# Reading an Antibody Interface on a BlaI/MecI/CopY Family Regulator

The surface covered here is a compact patch where helices meet strands. The helices supply a tyrosine, a methionine and some small or weakly polar side chains; the strands and a neighboring loop supply a tryptophan, a leucine and arginines. It is therefore part greasy, part aromatic and part positively charged, and a binder has to satisfy all three characters at once.

The target is a BlaI/MecI/CopY family transcriptional regulator from *Tessaracoccus* sp. OH4464_COT-324, possibly only one domain of it. The binder is an antibody Fv with a heavy chain (HC) and a light chain (LC), each numbered sequentially from its first residue. All the structures, and all the effects on binding, were computed; none was measured in an experiment.

Target sequence: MVRMAPRGELEQRVMELLWAAQQPRTVAELHAELLAQRSLAYTTVMTVLDRLAKKGMASRRLVNRAWRYEPAEPQHIVVAREMHQHLVGLAPEMRDKVLARFQQLLDG

Starting design: VH: QVQLQESGPGLVAPSQSLSITCTVSGFSLTDYIVNWVRQPPGKGLEWLGMIDNKANPTYNSALKSRLSISKDNSKSQVFLKMNSLHTDDTARYYCAREIDRIMDYWGQGTTLTVSS VL: DIVLTQSPASLSASVGETVTITCRASGNAGIYLAWYQQKQGKSPQLLVYYPKLLADGVPSRFSGSGSGTQYSLKINSLQPDDFGSYYCQHIDADTVTFGGGTKLEIK

Predicted complex (target, then binder):
């Protein structure tokens, strides 16, 4: 099942840029970084950042007449929460099997 | 749809005060700056001031002593007040939405005539 | 405050011609330079921003360029709908400045 894969890819890439950034970023700065990788409109980046802010994935402040974005939470907290969501509803034995398999994948 | 619409008195006597309302729709005033810009007949554009997302105004320094900009987020309205009018204030008055230092949507404007 | 000087103040041209309007800033305007089109009796409309990005719906025959103190708007293959006034604009934290305008008239 594809869970918003096309749109999730840009949102994920934007979040990765925000987590890697040393300071809050403007739409213009993120657009410039993304243009190095693909063609996309400024308004597309603005819409994605607005969505991330409304979802609580990013926070923003208006500084010198431009919105500056940063992650709402550190990456490891967000990733761990997402991993836990895949385990919700599993029986304890199945959860233990999944975690064991996951450790094997990490050793890869 | 993003829309801005100005409404004002049309005709005002010298020395009186102007009140113009900008009513917005399609966006929240908590997310955008709104600017006021005027244009005298046959002349260019003059910035008057703005109000930010937190209701802090900034004014054109040449006009600052006569201007007051405020807003009501719940009514989606921005207000321009100008005191001590003189005939040179005759112009079309616009409000414009600003995002990231871009004025992307403008109202249709409302004409103010200052005349005896 | 930065002062913007547009030239020419007025320009006559024929349909099909290519024209260039310039905007000179008294100090570094950076990326926050935009162009607005105003047709007779209408409101200004955003045309170009971040010197070279076209607003939605603007035909590719319009182009913006420049950096620092020198900026240009170029209109290739003028169409009847292009006649009107053009304004450059700069926004810093505390101030908005417009150029004096360029009136583009049909020859």
């Amino acid at each position: 099942m594809v869970r918003m894969a096309p749109r999730g890819e840009l949102e994920q890439r934007v979040m990765e840029l925000l987590w890697a950034a040393q300071q809050p970023r403007t739409v213009a700065e993120l657009h410039a970084e993304l243009l190095a990788q693909r063609s996309l409109a400024y308004t597309t980046v603005m819409t994605v950042l607005d969505r991330l802010a409304k979802k609580g994935m990013a926070s923003r402040r208006l500084v010198n007449r431009a919105w500056r974005y940063e992650p709402a939470e550190p990456q490891h907290i967000v990733v761990a929460r997402e991993m836990h969501q895949h385990l919700v509803g599993l029986a304890p034995e199945m959860r233990d099997k999944v975690l064991a398999r996951f450790q094997q994948l990490l050793d890869g | 749809q993003v829309q801005l619409q100005e409404s004002g008195p049309g005709l005002v006597a010298p020395s009186q005060s102007l009140s113009i309302t900008c009513t917005v729709s399609g966006f929240s005033l908590t997310d955008y700056i709104v600017n006021w810009v005027r244009q005298p007949p046959g002349k260019g554009l003059e910035w008057l001031g703005m109000i930010d997302n937190k209701a802090n105004p900034t004014y054109n320094s040449a006009l600052k002593s006569r201007l007051s900009i405020s807003k009501d987020n719940s009514k989606s309205q921005v207000f321009l007040k100008m005191n001590s009018l003189h005939t040179d204030d005759t112009a079309r008055y616009y409000c414009a939405r600003e995002i990231d230092r871009i004025m992307d949507y403008w109202g249709q404007g409302t004409t103010l005539t200052v005349s005896s | 405050d930065i002062v913007l000087t547009q030239s020419p103040a007025s320009l006559s041209a024929s349909v099909g011609e290519t024209v260039t309007i310039t905007c000179r800033a008294s100090g570094n305007a950076g990326i926050y330079l935009a162009w607005y089109q105003q047709k007779q009796g209408k409101s200004p409309q955003l045309l170009v921003y971040y010197p070279k990005l076209l607003a939605d719906g603007v035909p590719s025959r319009f182009s913006g360029s420049g950096s620092g103190t020198q900026y240009s708007l170029k209109i290739n293959s003028l169409q009847p709908d292009d006649f009107g006034s053009y304004y450059c604009q700069h926004i810093d934290a505390d101030t908005v400045t417009f150029g004096g305008g360029t009136k583009l008239e049909i020859k």

In the starting model, the target's R65 was the hub. HC E98 formed a salt bridge with it, HC N35 hydrogen-bonded to it, and HC I33, HC M50, HC R101 and LC I91 packed against it. HC D100 and several light-chain residues met the target's Y42, while HC D31, N53 and D100 gathered around its W67. Each round below swapped one or more residues in the current lead, which changed only when a variant was predicted to bind better.

## Round 1: HC N53Y

HC N53Y against the starting design, the first lead: predicted to be weaker. N53 sits in CDR-H2, where it packed on the target's L62 and W67. The model could not place Y53 with confidence, so its new contacts are unknown. A likely reason is size: tyrosine is much bulkier than asparagine and may not fit in the same space. The lead kept N53.

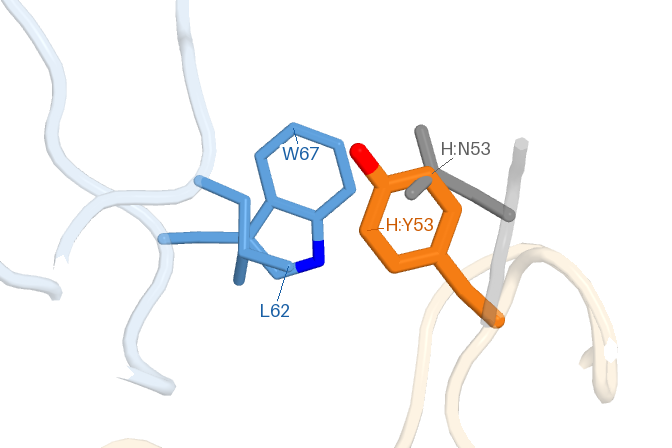
Close-up of HC N53Y near target residues L62 and W67, with the old side chain in gray, the new one in orange and the target in blue. The close-ups each come from a single predicted structure, whose polar contacts are dashed; only those that persist from model to model count as bonds in the text.

## Round 2: HC D31I

Binding to the target was examined for the D31I variant, and the result was a predicted gain over the current lead. In CDR-H1, D31 had made a salt bridge with the target's R60, and its backbone had hydrogen-bonded to W67. The swap gave up the salt bridge but kept the backbone bond, and the I31 side chain now packed on W67. Greasy contact with a large aromatic ring probably outweighed the lost charge pair. D31I was carried forward.

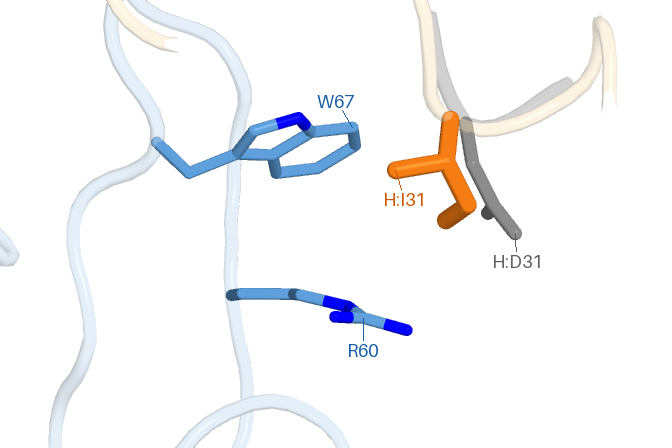
Close-up of HC D31I with target residues R60 and W67.

## Round 3: HC E98D and LC L53S

Through HC E98D and LC L53S together the binder was modified, and its predicted affinity fell sharply. E98, in CDR-H3, held the salt bridge to the target's R65; LC L53, in CDR-L2, packed on Y42. Neither replacement was placed confidently. Aspartate keeps the negative charge on a shorter side chain, and serine is smaller and more polar than leucine, so either swap could have hurt. The round cannot divide the blame, and the lead was unchanged.

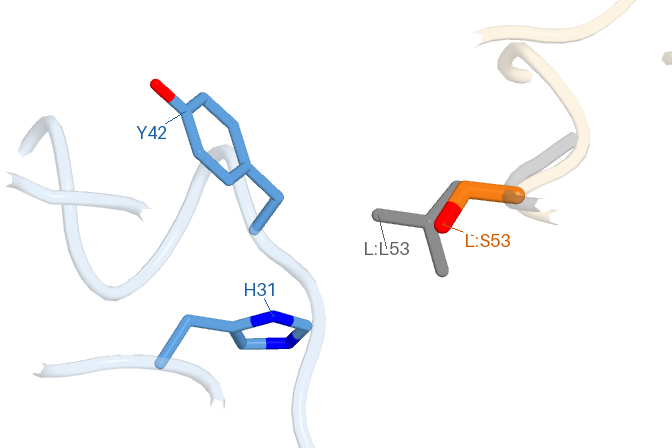
Close-up of LC L53S near target residues H31 and Y42, with the variant laid onto the earlier design's pose.

## Round 4: HC R101G and LC L53Y

HC R101G with LC L53Y against the current lead: predicted to be far weaker. R101, in CDR-H3, did several jobs: its side chain hydrogen-bonded to the backbone of the target's N64 and packed on R65, and its backbone bonded to R65's backbone. Glycine has no side chain with which to do the first two. LC L53 had packed on Y42, and where Y53 would settle was unclear. The loss of the arginine side chain is a plausible cause, but the pairing leaves it unproven. Both swaps were dropped.

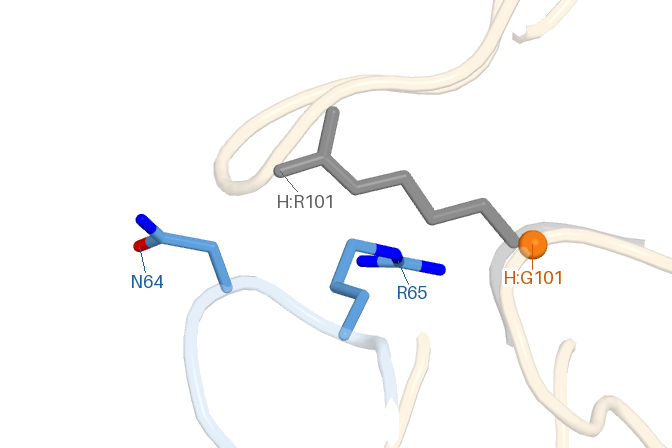
Close-up of HC R101G with target residues N64 and R65.

## Round 5: HC I31T, HC N35F and HC I99L

Binding was examined for the triple variant I31T, N35F and I99L, and the result was a large predicted loss relative to the current lead. I31 packed on the target's W67, N35 hydrogen-bonded to R65, and I99 packed on M46 and W67. None of the three new residues had a reliable position. Phenylalanine cannot replace asparagine's side-chain hydrogen bond, and threonine is more polar than isoleucine beside W67, but nothing here separates the three effects. The lead kept I31, N35 and I99.

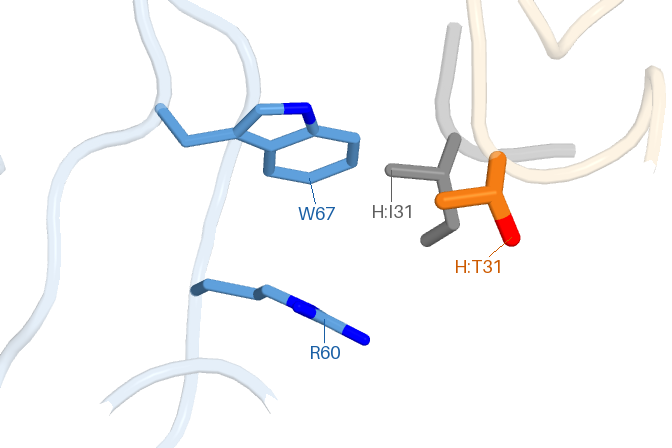
Close-up of HC I31T near target residues R60 and W67, with the variant laid onto the earlier design's pose.

## Round 6: HC I99F and LC Y49H

It was through HC I99F and LC Y49H that the binder was modified, and its predicted affinity held about steady. In CDR-H3, F99 kept the contacts with the target's M46 and W67 and added V27. LC Y49 is a framework residue that packed on Y42, and H49 did the same. New contacts appeared elsewhere too, including a hydrogen bond from LC D56 to T43. The contacts alone do not explain why these additions brought no predicted benefit. With no gain, the lead stayed as it was.

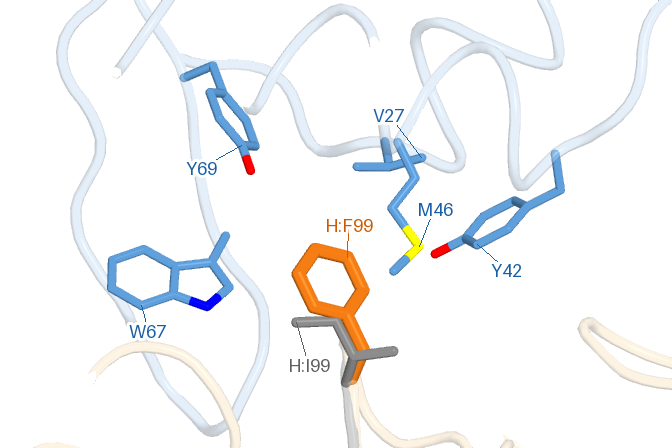
Close-up of HC I99F among target residues V27, Y42, M46, W67 and Y69.

## Round 7: LC Y49W and LC D94S

LC Y49W with LC D94S against the current lead: predicted to be far weaker. W49 still packed on the target's Y42, as Y49 had, but HC I102 lost its own packing on that residue. The larger tryptophan may have crowded its surroundings. D94, in CDR-L3, only grazed R65, and so did S94, although that swap removed a negative charge near a positive one. The two effects cannot be separated, and neither swap was kept.

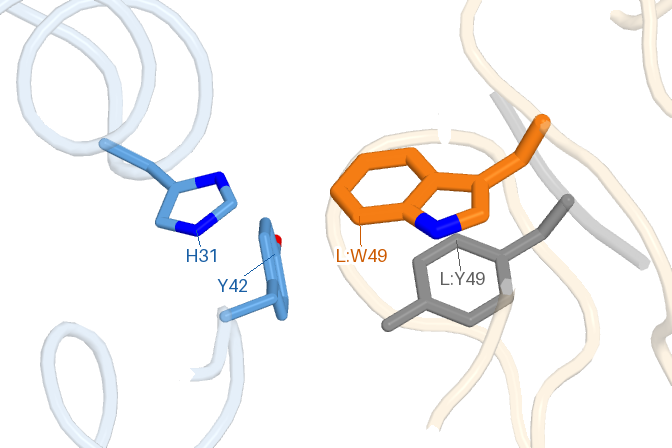
Close-up of LC Y49W with target residues H31 and Y42.

## Round 8: LC Y49K

Binding was examined for the Y49K variant alone, and the result was a large predicted loss relative to the current lead. Y49 had offered an aromatic face to the target's Y42. Lysine has no ring and carries a positive charge, which probably suits that contact poorly, though the model gave K49 no dependable position. Y49 remained in the lead.

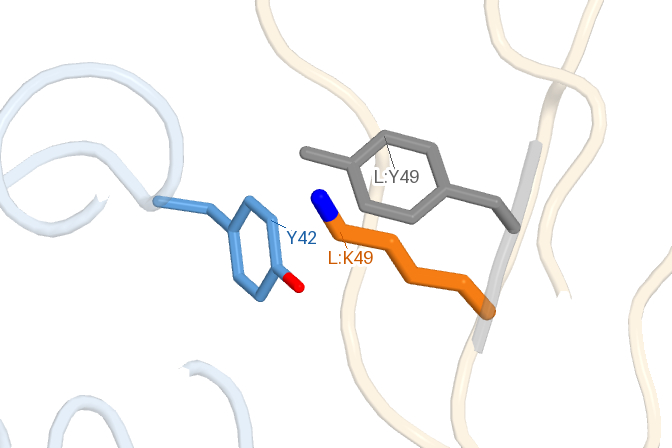
Close-up of LC Y49K with target residue Y42.

## Round 9: HC Y32I, HC D100I and LC I91Y

Through HC Y32I, HC D100I and LC I91Y the binder was modified, and its predicted affinity fell sharply. Y32, in CDR-H1, had no steady contact with the target. D100, in CDR-H3, hydrogen-bonded through its side chain to Y42 and to the backbone of W67, while LC I91, in CDR-L3, packed on R65. All three replacements were placed without confidence. Isoleucine cannot make D100's side-chain hydrogen bonds, which may account for part of the loss, but the swaps came together. The lead did not change.

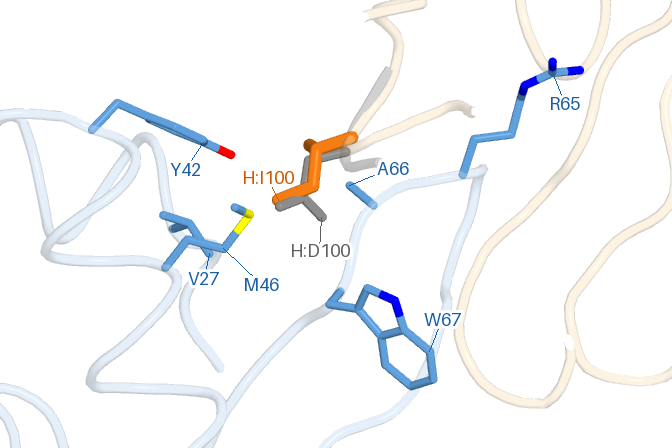
Close-up of HC D100I near target residues V27, Y42, M46, R65, A66 and W67, with the variant laid onto the earlier design's pose.

## Round 10: LC I91R

LC I91R against the current lead: predicted to be far weaker. This swap tested position 91 alone. I91 had packed on the target's R65, so an arginine there would bring a second positive charge close to the first. Repulsion is the likely reason, although the model did not settle on a position for R91. I91 stayed.

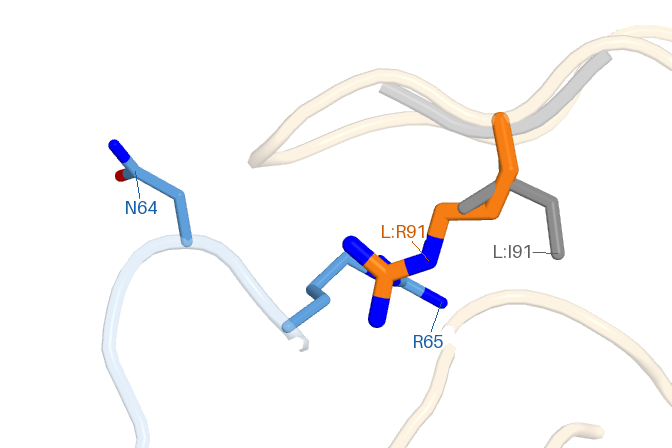
Close-up of LC I91R near target residues N64 and R65, with the variant laid onto the earlier design's pose.

## Round 11: HC D100N, LC Y50L and LC T95E

Binding was examined for the variant with HC D100N, LC Y50L and LC T95E, and the result was a predicted gain over the current lead. N100 kept the side-chain hydrogen bond to the backbone of the target's W67 but lost the one to Y42. In CDR-L2, L50 still packed on A28 and Y42, without Y50's hydrogen bond to Y42. In CDR-L3, both T95 and E95 only brushed R65, though glutamate's negative charge may be favorable near that arginine. Which swap helped is unknown. All three joined D31I in the lead.

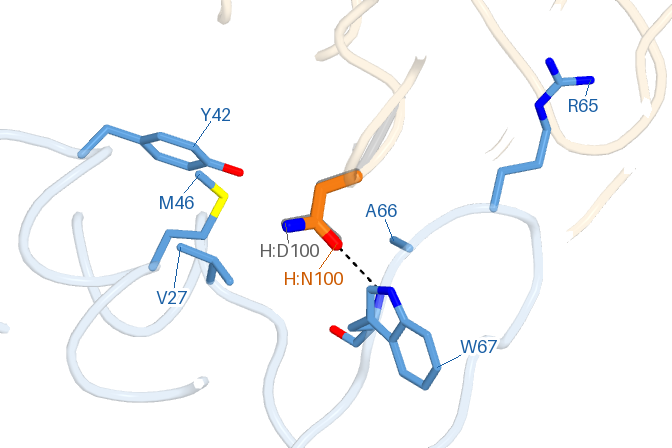
Close-up of HC D100N with target residues V27, Y42, M46, R65, A66 and W67.

## Round 12: HC I33P and LC Y32N

It was through HC I33P and LC Y32N that the binder was modified, and its predicted affinity fell sharply. I33, in CDR-H1, packed on the target's L62 and R65; LC Y32, in CDR-L1, lightly touched T26, A28 and A66. Neither new residue was placed confidently. Proline's rigid ring may have disturbed the loop, but LC Y32N could also have contributed. The lead kept both original residues.

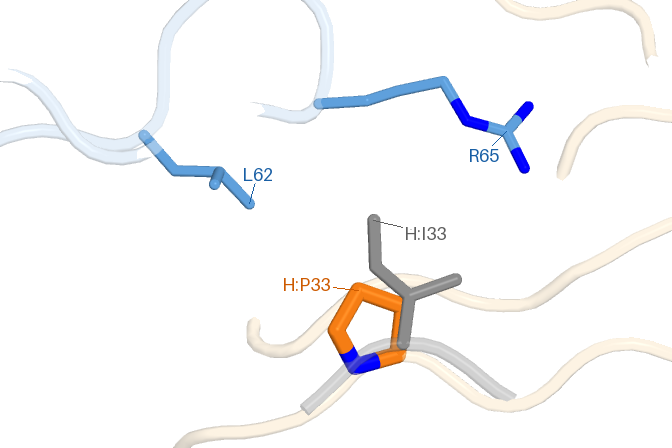
Close-up of HC I33P near target residues L62 and R65, with the variant laid onto the earlier design's pose.

## Round 13: HC R101F

HC R101F against the current lead: predicted to be far weaker. F101 packed on the target's R65 and A66, and HC I99 and N100 gained packing on W67. Yet the hydrogen bonds R101 had made to N64 and R65 were gone, as was LC L50's packing on A28. Phenylalanine has no polar side-chain group to replace arginine's, so extra greasy contact apparently did not compensate. R101 stayed.

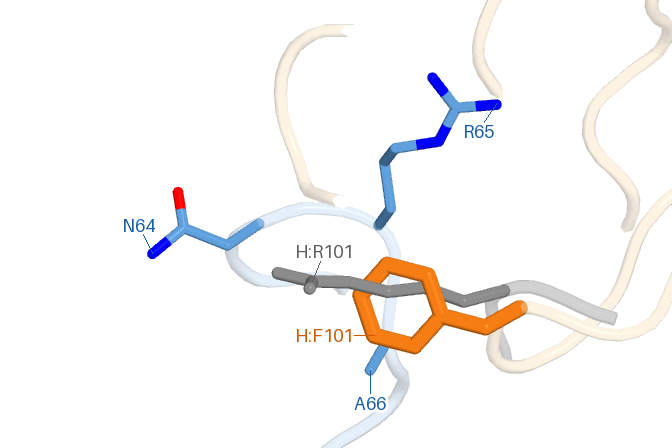
Close-up of HC R101F with target residues N64, R65 and A66.

## Round 14: HC N35T and LC L53I

Binding was examined for the variant with HC N35T and LC L53I, and the result was a predicted loss relative to the current lead. N35 had hydrogen-bonded to the target's R65, whereas T35 merely grazed it. LC L53 had packed on H31 and Y42, and I53 touched both only lightly. Both contacts weakened, so either swap, or both, could be responsible. Neither was carried forward.

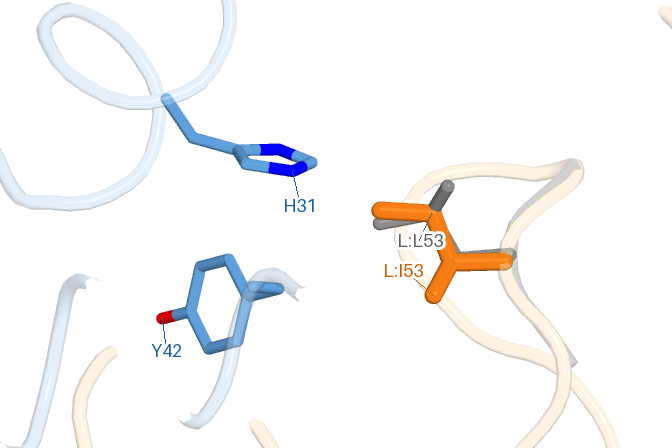
Close-up of LC L53I with target residues H31 and Y42.

## Round 15: HC I33L and HC N53D

Through HC I33L and HC N53D the binder was modified, and its predicted affinity rose. L33 packed on the target's L62 and R65 just as I33 had, and D53 kept N53's packing on L62 and W67. LC L53 lost its contact with H31. The listed contacts therefore do not explain the gain; aspartate's negative charge in this arginine-bearing region may have helped. Both swaps entered the lead.

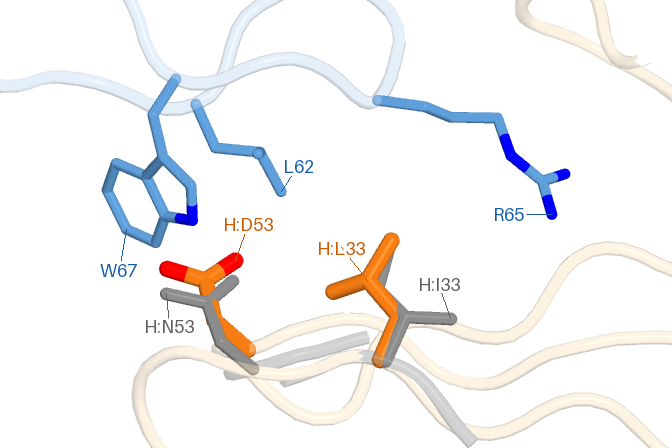
Close-up of HC I33L and HC N53D with target residues L62, R65 and W67.

## The final design

The last lead is the best design overall, and it is predicted to bind far more strongly than the starting one. It carries HC D31I, I33L, N53D and D100N, with LC Y50L and T95E. In its model, N100 hydrogen-bonds to the target's Y42 as well as to the backbone of W67.

Final design: VH: QVQLQESGPGLVAPSQSLSITCTVSGFSLTIYLVNWVRQPPGKGLEWLGMIDDKANPTYNSALKSRLSISKDNSKSQVFLKMNSLHTDDTARYYCAREINRIMDYWGQGTTLTVSS VL: DIVLTQSPASLSASVGETVTITCRASGNAGIYLAWYQQKQGKSPQLLVYLPKLLADGVPSRFSGSGSGTQYSLKINSLQPDDFGSYYCQHIDADEVTFGGGTKLEIK

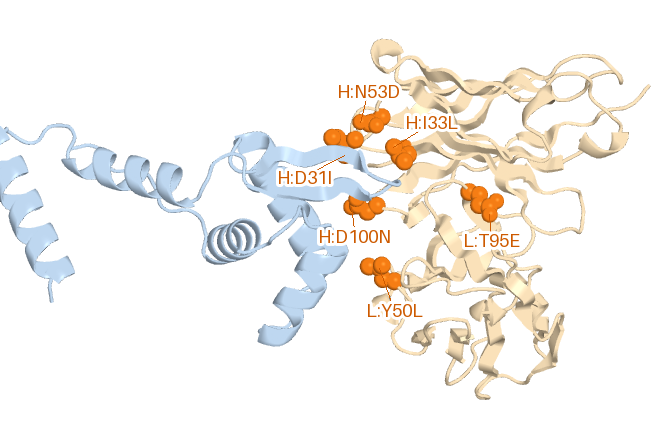
The whole final complex, with the target in pale blue, the binder in pale orange and the side chains that differ from the start shown as orange spheres.

## What this target wants from a binder

The predictions favor a heavy chain that surrounds the target's R65 with varied chemistry. HC R101 has the clearest case: phenylalanine alone was predicted to cost a great deal, and glycine also failed, though in company. HC E98 and N35 are best left in place for their salt bridge and hydrogen bond, although their replacements were tried only alongside other swaps. At LC 91, a greasy isoleucine is favored and a positive charge is to be avoided.

Around W67, the predictions favor a greasy side chain at HC 31, even at the cost of a salt bridge. HC 53 seems to want something compact: tyrosine was predicted to hurt, while aspartate appeared in an improved pair. HC 33 accepted leucine in that same pair, whereas proline appeared in a losing one. At HC 100, a polar side chain able to hydrogen-bond looks sensible, since asparagine was part of a gain and isoleucine part of a loss.

Around Y42, LC 49 should avoid lysine. Histidine was tolerated in one pair, but tryptophan belonged to a losing one, so an aromatic ring alone is no guarantee. LC 50 can be leucine, at least within the winning combination. Leucine is also the safest choice at LC 53, because serine, tyrosine and isoleucine all appeared in weaker variants, though never alone.

The broader lesson is that gaining contacts is not the same as gaining predicted affinity. Some variants added packing without improving, and the last improvement came with almost no visible change in contacts.